Tuning a minibinder against a DUF2258 domain-containing protein

The target is a DUF2258 domain-containing protein from the TACK group: MPVQRFSLSLTCKGAIFKAKRWFYATFYSRASDNVKELNKKAWAEFSRKIIEQVNSRGAADKPARLAIEYEVGPNQEFKPISAHVEVFEMKSIDSFKVPAPGVEPEEKAKLTAELEALIRKAKESGLSLEELLKQLRTS

The starting binder has 66 residues: GPLTPEEEARENARGLRIATRAANIMAANEKHRGLARRLRDIMSRPEPYVTAEIFLRTLAREAGLQ

In silico complex, binder last:
Amino acid sequence: MPVQRFSLSLTCKGAIFKAKRWFYATFYSRASDNVKELNKKAWAEFSRKIIEQVNSRGAADKPARLAIEYEVGPNQEFKPISAHVEVFEMKSIDSFKVPAPGVEPEEKAKLTAELEALIRKAKESGLSLEELLKQLRTS
Amino acid sequence: GPLTPEEEARENARGLRIATRAANIMAANEKHRGLARRLRDIMSRPEPYVTAEIFLRTLAREAGLQ
Repeated sequence: MPVQRFSLSLTCKGAIFKAKRWFYATFYSRASDNVKELNKKAWAEFSRKIIEQVNSRGAADKPARLAIEYEVGPNQEFKPISAHVEVFEMKSIDSFKVPAPGVEPEEKAKLTAELEALIRKAKESGLSLEELLKQLRTS
Repeated sequence: GPLTPEEEARENARGLRIATRAANIMAANEKHRGLARRLRDIMSRPEPYVTAEIFLRTLAREAGLQ
């Protein structure tokens, strides 16, 4: 019995959309005109039931993985059997920022300005900056 | 790449030593004692190695204008 499996989607709506794309690529583009309409109707009824179940469970906007069991009739008819909807919860486990190259964080910019002001005041009050730097580098 | 925790600890210790020595040298002259206290306060913030790097870079730049 054929089973089409789809990758994880961020929402059940997204999972159903992936399955819709697969359905049209598989059972619509290659079928005769009469079979196209039968397959489209079968898909619409099947997907409506999936949507109703997802909504009744409050899962529409939750991450999900979908698998569809089906059969193929002698004239390439789409015969859905079942949908397996695996629903997940998403939990944030970390959060951090990565500055772009060359972008100095605001905290570093403020720190730089504070140190600049301190050093300039020391220079104005008679401190030899060259001598201070020399002493720090010979330690 | 980013520093390992061990590398960061070494660099922070080095940064703190630089700042402490700079503050002590400045505090030897009473005219600079307030600025030395402020330098110590600035260096008590997180990541002393970053602060020391900026301090030395800024010091060299301002000294080169003499």

The binder's three helices meet a helical region near the target's C-terminus. There the target offers hydrophobic L111, L115, L118, I119, L129, L132, L133 and L136, bordered by charged E114, E116, R120 and K121. Residues numbered above 100 are the target's, and all others named here are the binder's. All structures and outcomes are computed, not measured.

Q: Binder I25 touches target L132 and Q135, and A63 touches L129. What does I25→F + A63→L do?

A: Predicted affinity is about unchanged, so the start remains the running best. F25 adds L127 and E131, and L63 adds E130 and L133. Losses elsewhere, including a backbone hydrogen bond between E62 and K123, may offset these gains.

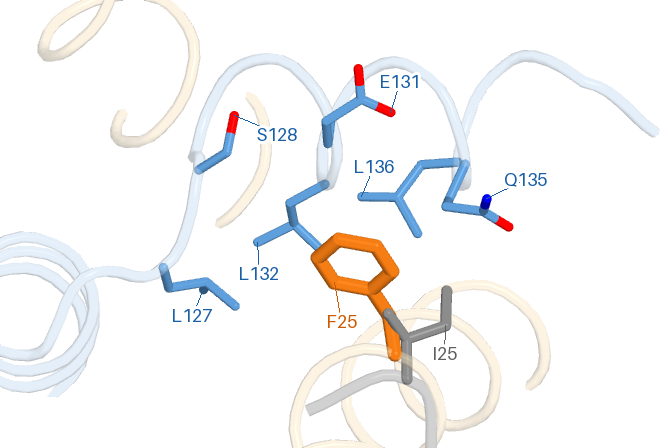
I25→F near target L127, E131, L132 and Q135, with the old side chain gray, the new one orange and target residues blue. Here and below, any dashes link polar atoms that lie close in one sampled model; some don't hold up in repeat predictions, and the text doesn't count them.

Q: F55 rests against target L115 and I119, and L56 against L136. How does F55→Y + L56→I fare?

A: It is strongly disfavored by the calculation, and no reliable binding mode emerges. Burying a hydroxyl among hydrophobic residues is a likely cost, though the β-branched isoleucine may also fit poorly.

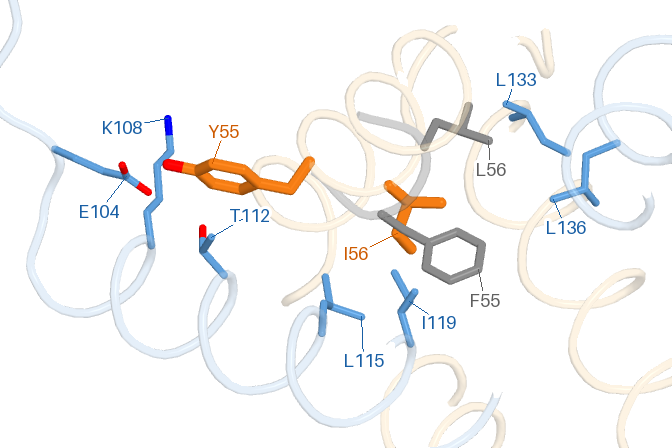
F55→Y + L56→I near target L115, I119 and L136.

Q: M26 only grazes target L118, A122, L127 and L132, while L35 sits against K121 and A122. What follows from M26→P + L35→H?

A: Predicted affinity decreases sharply, and the binder cannot be placed with confidence. Proline may break the first helix, and histidine may be too polar to replace leucine.

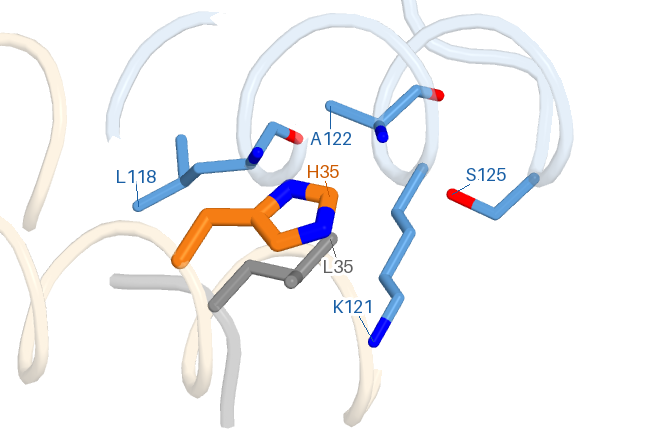
L35→H near target L118, K121 and A122.

Q: A22 and L56 both touch target L136. What about A22→S + L56→A?

A: This step ties with the running best and is not kept. S22 meets L132, A56 has no lasting contact, and H32 and L65 pick up G126 and L133, respectively. These shifts may compensate for the missing leucine.

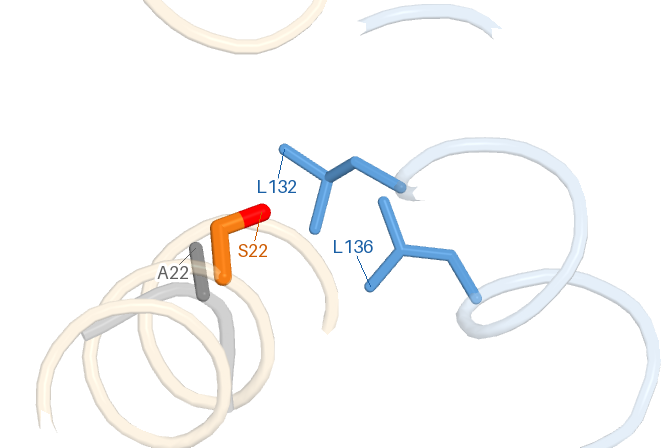
A22→S near target L132 and L136.

Q: In the second helix, L35 meets target K121 and A122, and I42 meets L115. How does L35→Q + I42→Y compare?

A: It underperforms badly in silico, leaving the complex uncertain. Glutamine may weaken nonpolar packing, or tyrosine may crowd L115.

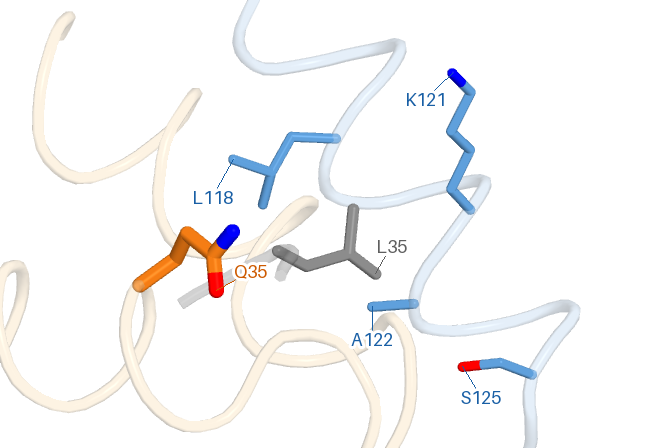
L35→Q near target L118, K121 and A122.

Q: F55 covers target L115 and I119. E62 touches I119, forms a salt bridge with R120 and shares a backbone hydrogen bond with K123. What does F55→Y + E62→Y bring?

A: The pair is predicted to diminish binding greatly, and its contacts cannot be trusted. The hydroxyl at 55 is again suspect, but the charge that pairs with R120 is also gone.

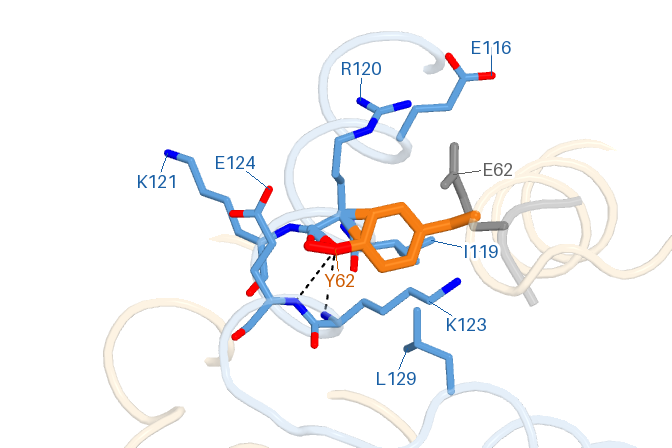
E62→Y near target I119, R120 and K123.

Q: R45 forms a salt bridge with target E114, and F55 lies on L115 and I119. What happens with R45→H + F55→A?

A: Predicted affinity decreases steeply, with no dependable placement. Alanine probably leaves a cavity, and the shorter, mostly neutral histidine is unlikely to keep the salt bridge.

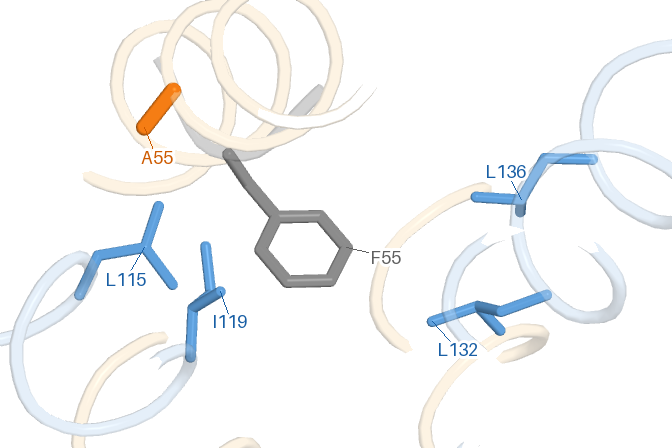
F55→A near target L115, I119 and L136.

Q: L35 contacts target K121 and A122, while loop residue L65 has no regular partner. Where does L35→A + L65→W lead?

A: The calculation heavily disfavors it and settles on no clear arrangement. Alanine may be too small to do the packing of L35, although the bulky tryptophan could also interfere.

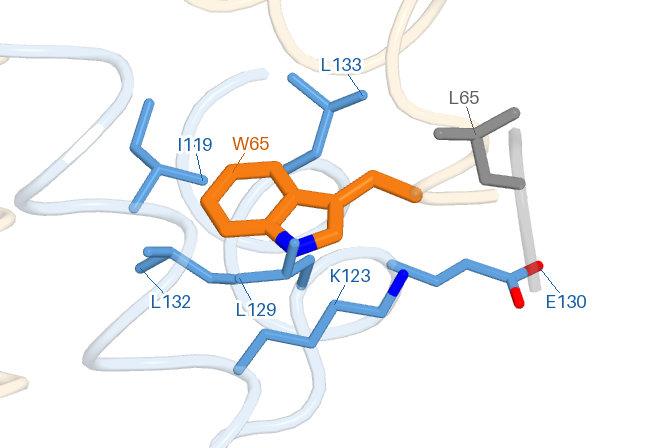
L65→W near target L129, E130 and L133.

Q: Neither D41 in the second helix nor P46 in the following loop holds a contact with the target. What does D41→S + P46→Y do?

A: It is predicted to boost binding greatly and becomes the running best, so both substitutions carry forward. Y46 lies against target E107 and L111 and hydrogen-bonds to E114, while S41 stays out of steady contact. I42 gains E114 and F55 gains L136, though T51 loses L111. Tyrosine's ring and hydroxyl plausibly suit this partly hydrophobic, partly acidic patch, but the step does not separate the two substitutions.

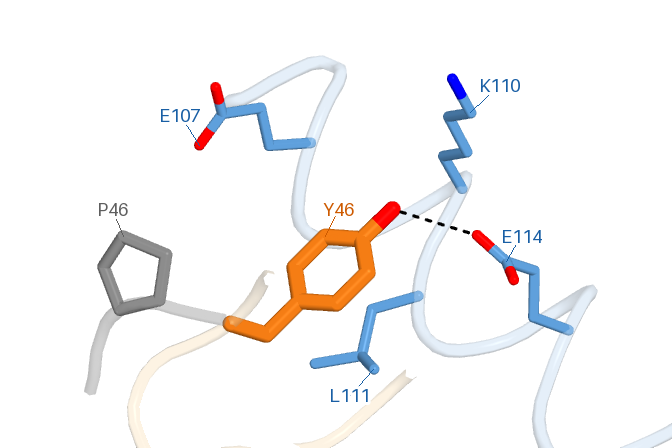
P46→Y near target E107, L111 and E114.

Q: L56 touches target L136, and R61 forms a salt bridge with E116 while lying near the like-charged R120. How does L56→F + R61→M fare?

A: It underperforms the running best in silico. F56 shifts to L133 and R137, M61 disengages, and F55 loses L136. The lost salt bridge and packing may outweigh any relief from repulsion.

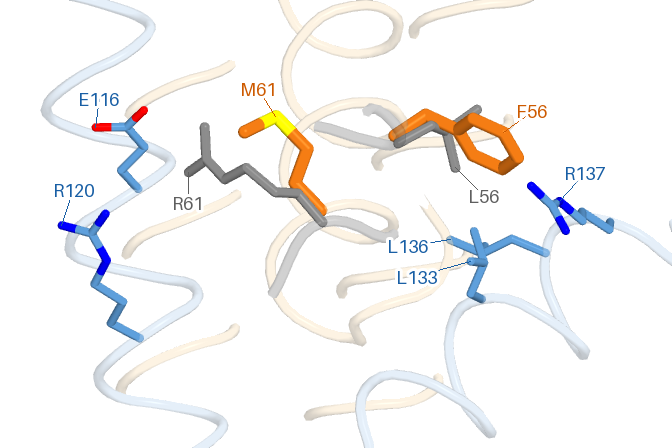
L56→F + R61→M near target E116, R120, L133, L136 and R137.

Q: H32 touches target S125 and L127, and R38 rests on L118 near the positive K121. What comes of H32→F + R38→S?

A: The calculation finds little difference, and the running best stands. F32 adds G126, S38 only brushes L118, and M26 loses L127. Reduced repulsion may balance reduced packing.

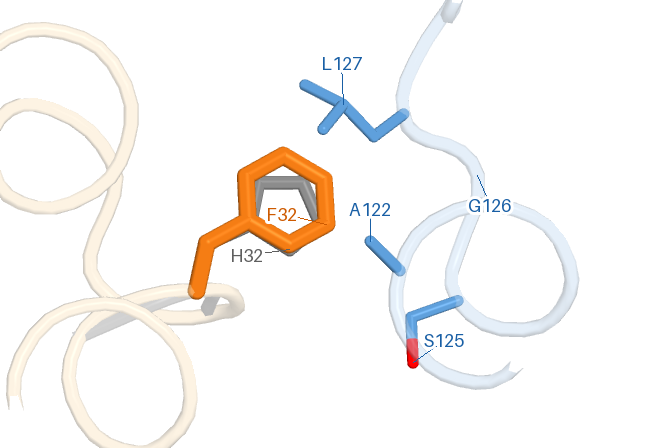
H32→F near target S125, G126 and L127.

Q: R21 touches target L136 and hydrogen-bonds to the backbone of Q135, while T58 meets E116 and I119. What about R21→I + T58→R?

A: Predicted affinity decreases markedly, and no credible complex results. Isoleucine's side chain cannot make that hydrogen bond, and arginine may be too large for position 58 despite the nearby E116.

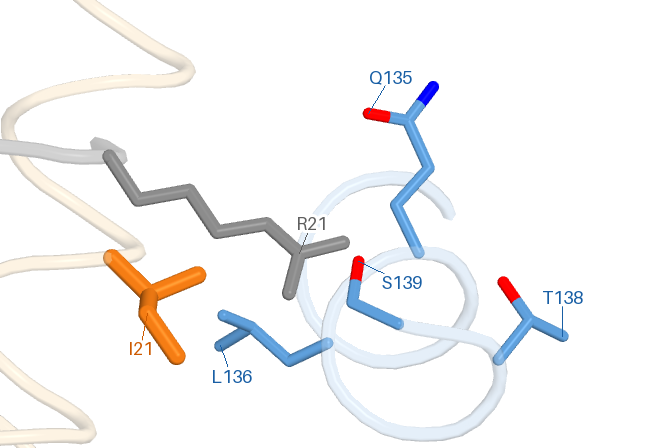
R21→I near target Q135 and L136.

Q: A22 sits against target L136, and R61 pairs with E116. How does A22→Q + R61→V compare?

A: This step is strongly disfavored by the calculation, with the binder's position unresolved. Glutamine may overfill a space that accepts alanine or serine, and valine gives up the salt bridge.

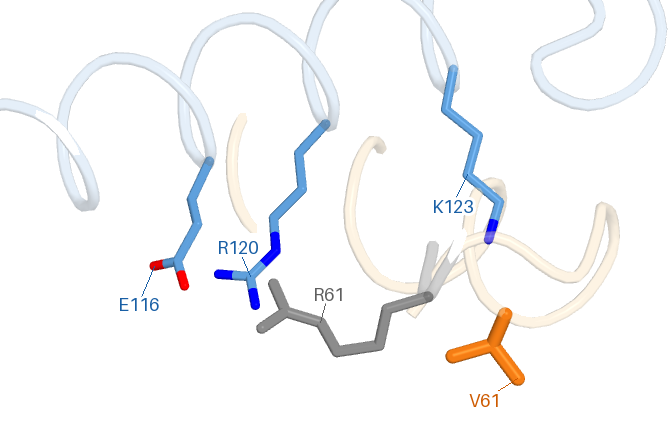
R61→V near target E116 and R120.

Q: F55 now touches target L115, I119 and L136, and E62 engages I119, R120 and K123. What does F55→H + E62→P do?

A: It is predicted to diminish binding severely, leaving no reliable contacts to inspect. Histidine is probably too polar for this patch, while proline removes a charge and may distort the third helix.

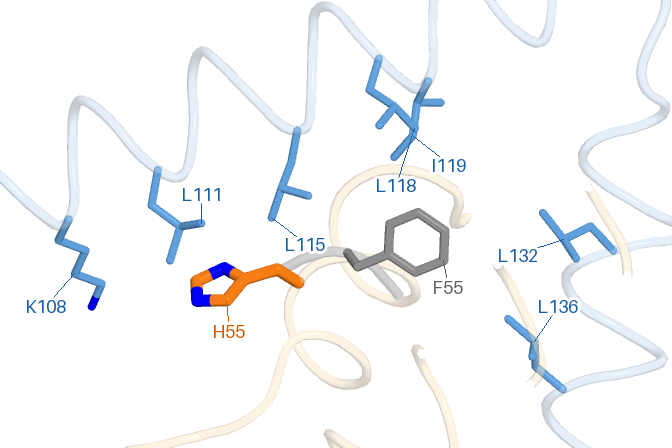
F55→H near target L115, I119 and L136.

Q: T51 touches target L115, and L59 nestles among I119, L129, L132 and L133. What follows from T51→W + L59→V?

A: Predicted affinity decreases. W51 meets L111, V59 keeps the same partners, and Y46 loses its hydrogen bond to E114. Tryptophan may disturb that tyrosine, or the shorter valine may pack more loosely.

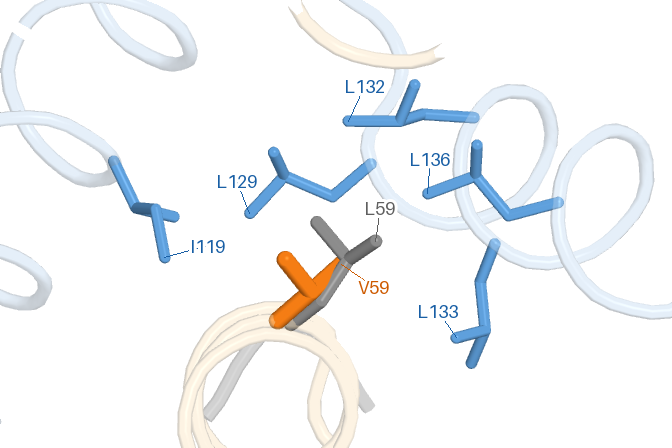
L59→V near target I119, L129, L132 and L133.

Q: N12 and A19, in the first helix, have no persistent target partners. What does N12→Q + A19→L bring?

A: It outperforms the running best in silico and replaces it. Neither new residue engages the target, but L35 and L39 gain contact with L118 as M26 loses L127. The contacts do not directly explain the result, though both new residues are good helix formers and might adjust the binder's own packing.

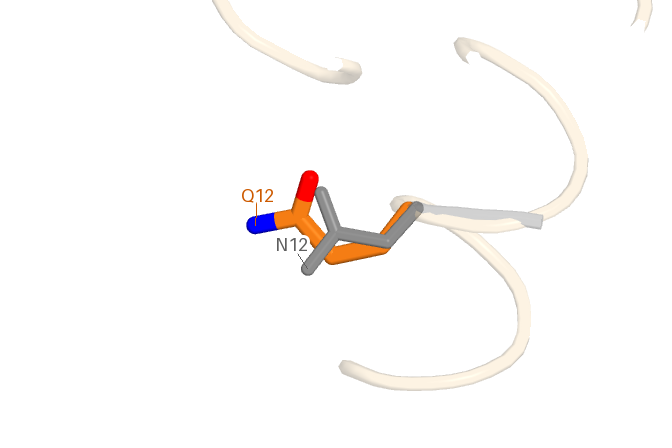
N12→Q, with no target residue close enough to be drawn.

The overall best carries N12→Q + A19→L + D41→S + P46→Y, has a confidently modelled interface, and is strongly favored over the start by the calculation: GPLTPEEEAREQARGLRILTRAANIMAANEKHRGLARRLRSIMSRYEPYVTAEIFLRTLAREAGLQ

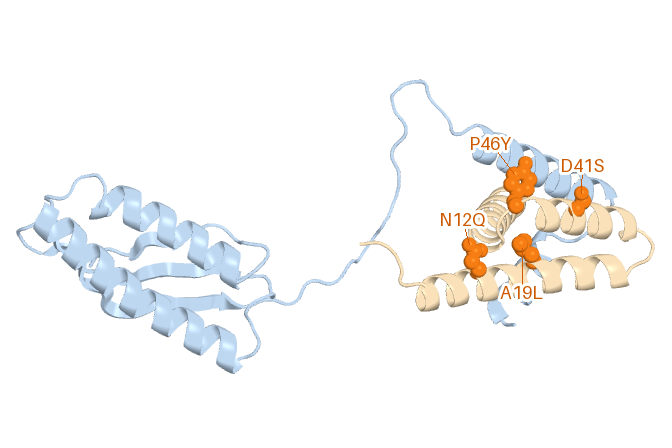
The final complex, with the target pale blue, the binder pale orange and side chains that differ from the start as orange spheres.

For this target, the predictions favor a hydrophobic center: binder F55 on target L115, I119 and L136, L59 among I119, L129, L132 and L133, and L35, L39, I42 and I54 along the helix bearing L115 and L118. Around it, they favor complementary charges, with R45 facing E114, R61 facing E116 and E62 facing R120, plus a tyrosine at 46 that reaches L111 and hydrogen-bonds to E114. Positions outside the interface also deserve attention.

Because substitutions come in pairs, individual blame remains tentative. The predictions disfavor designs with smaller or more polar residues at 35 or 55, prolines within helices, lost salt bridges, or added bulk at 22, 42, 51 or 58. They appear more tolerant at 25, 32, 38 and 63, where the variants tried bring no clear gain or loss.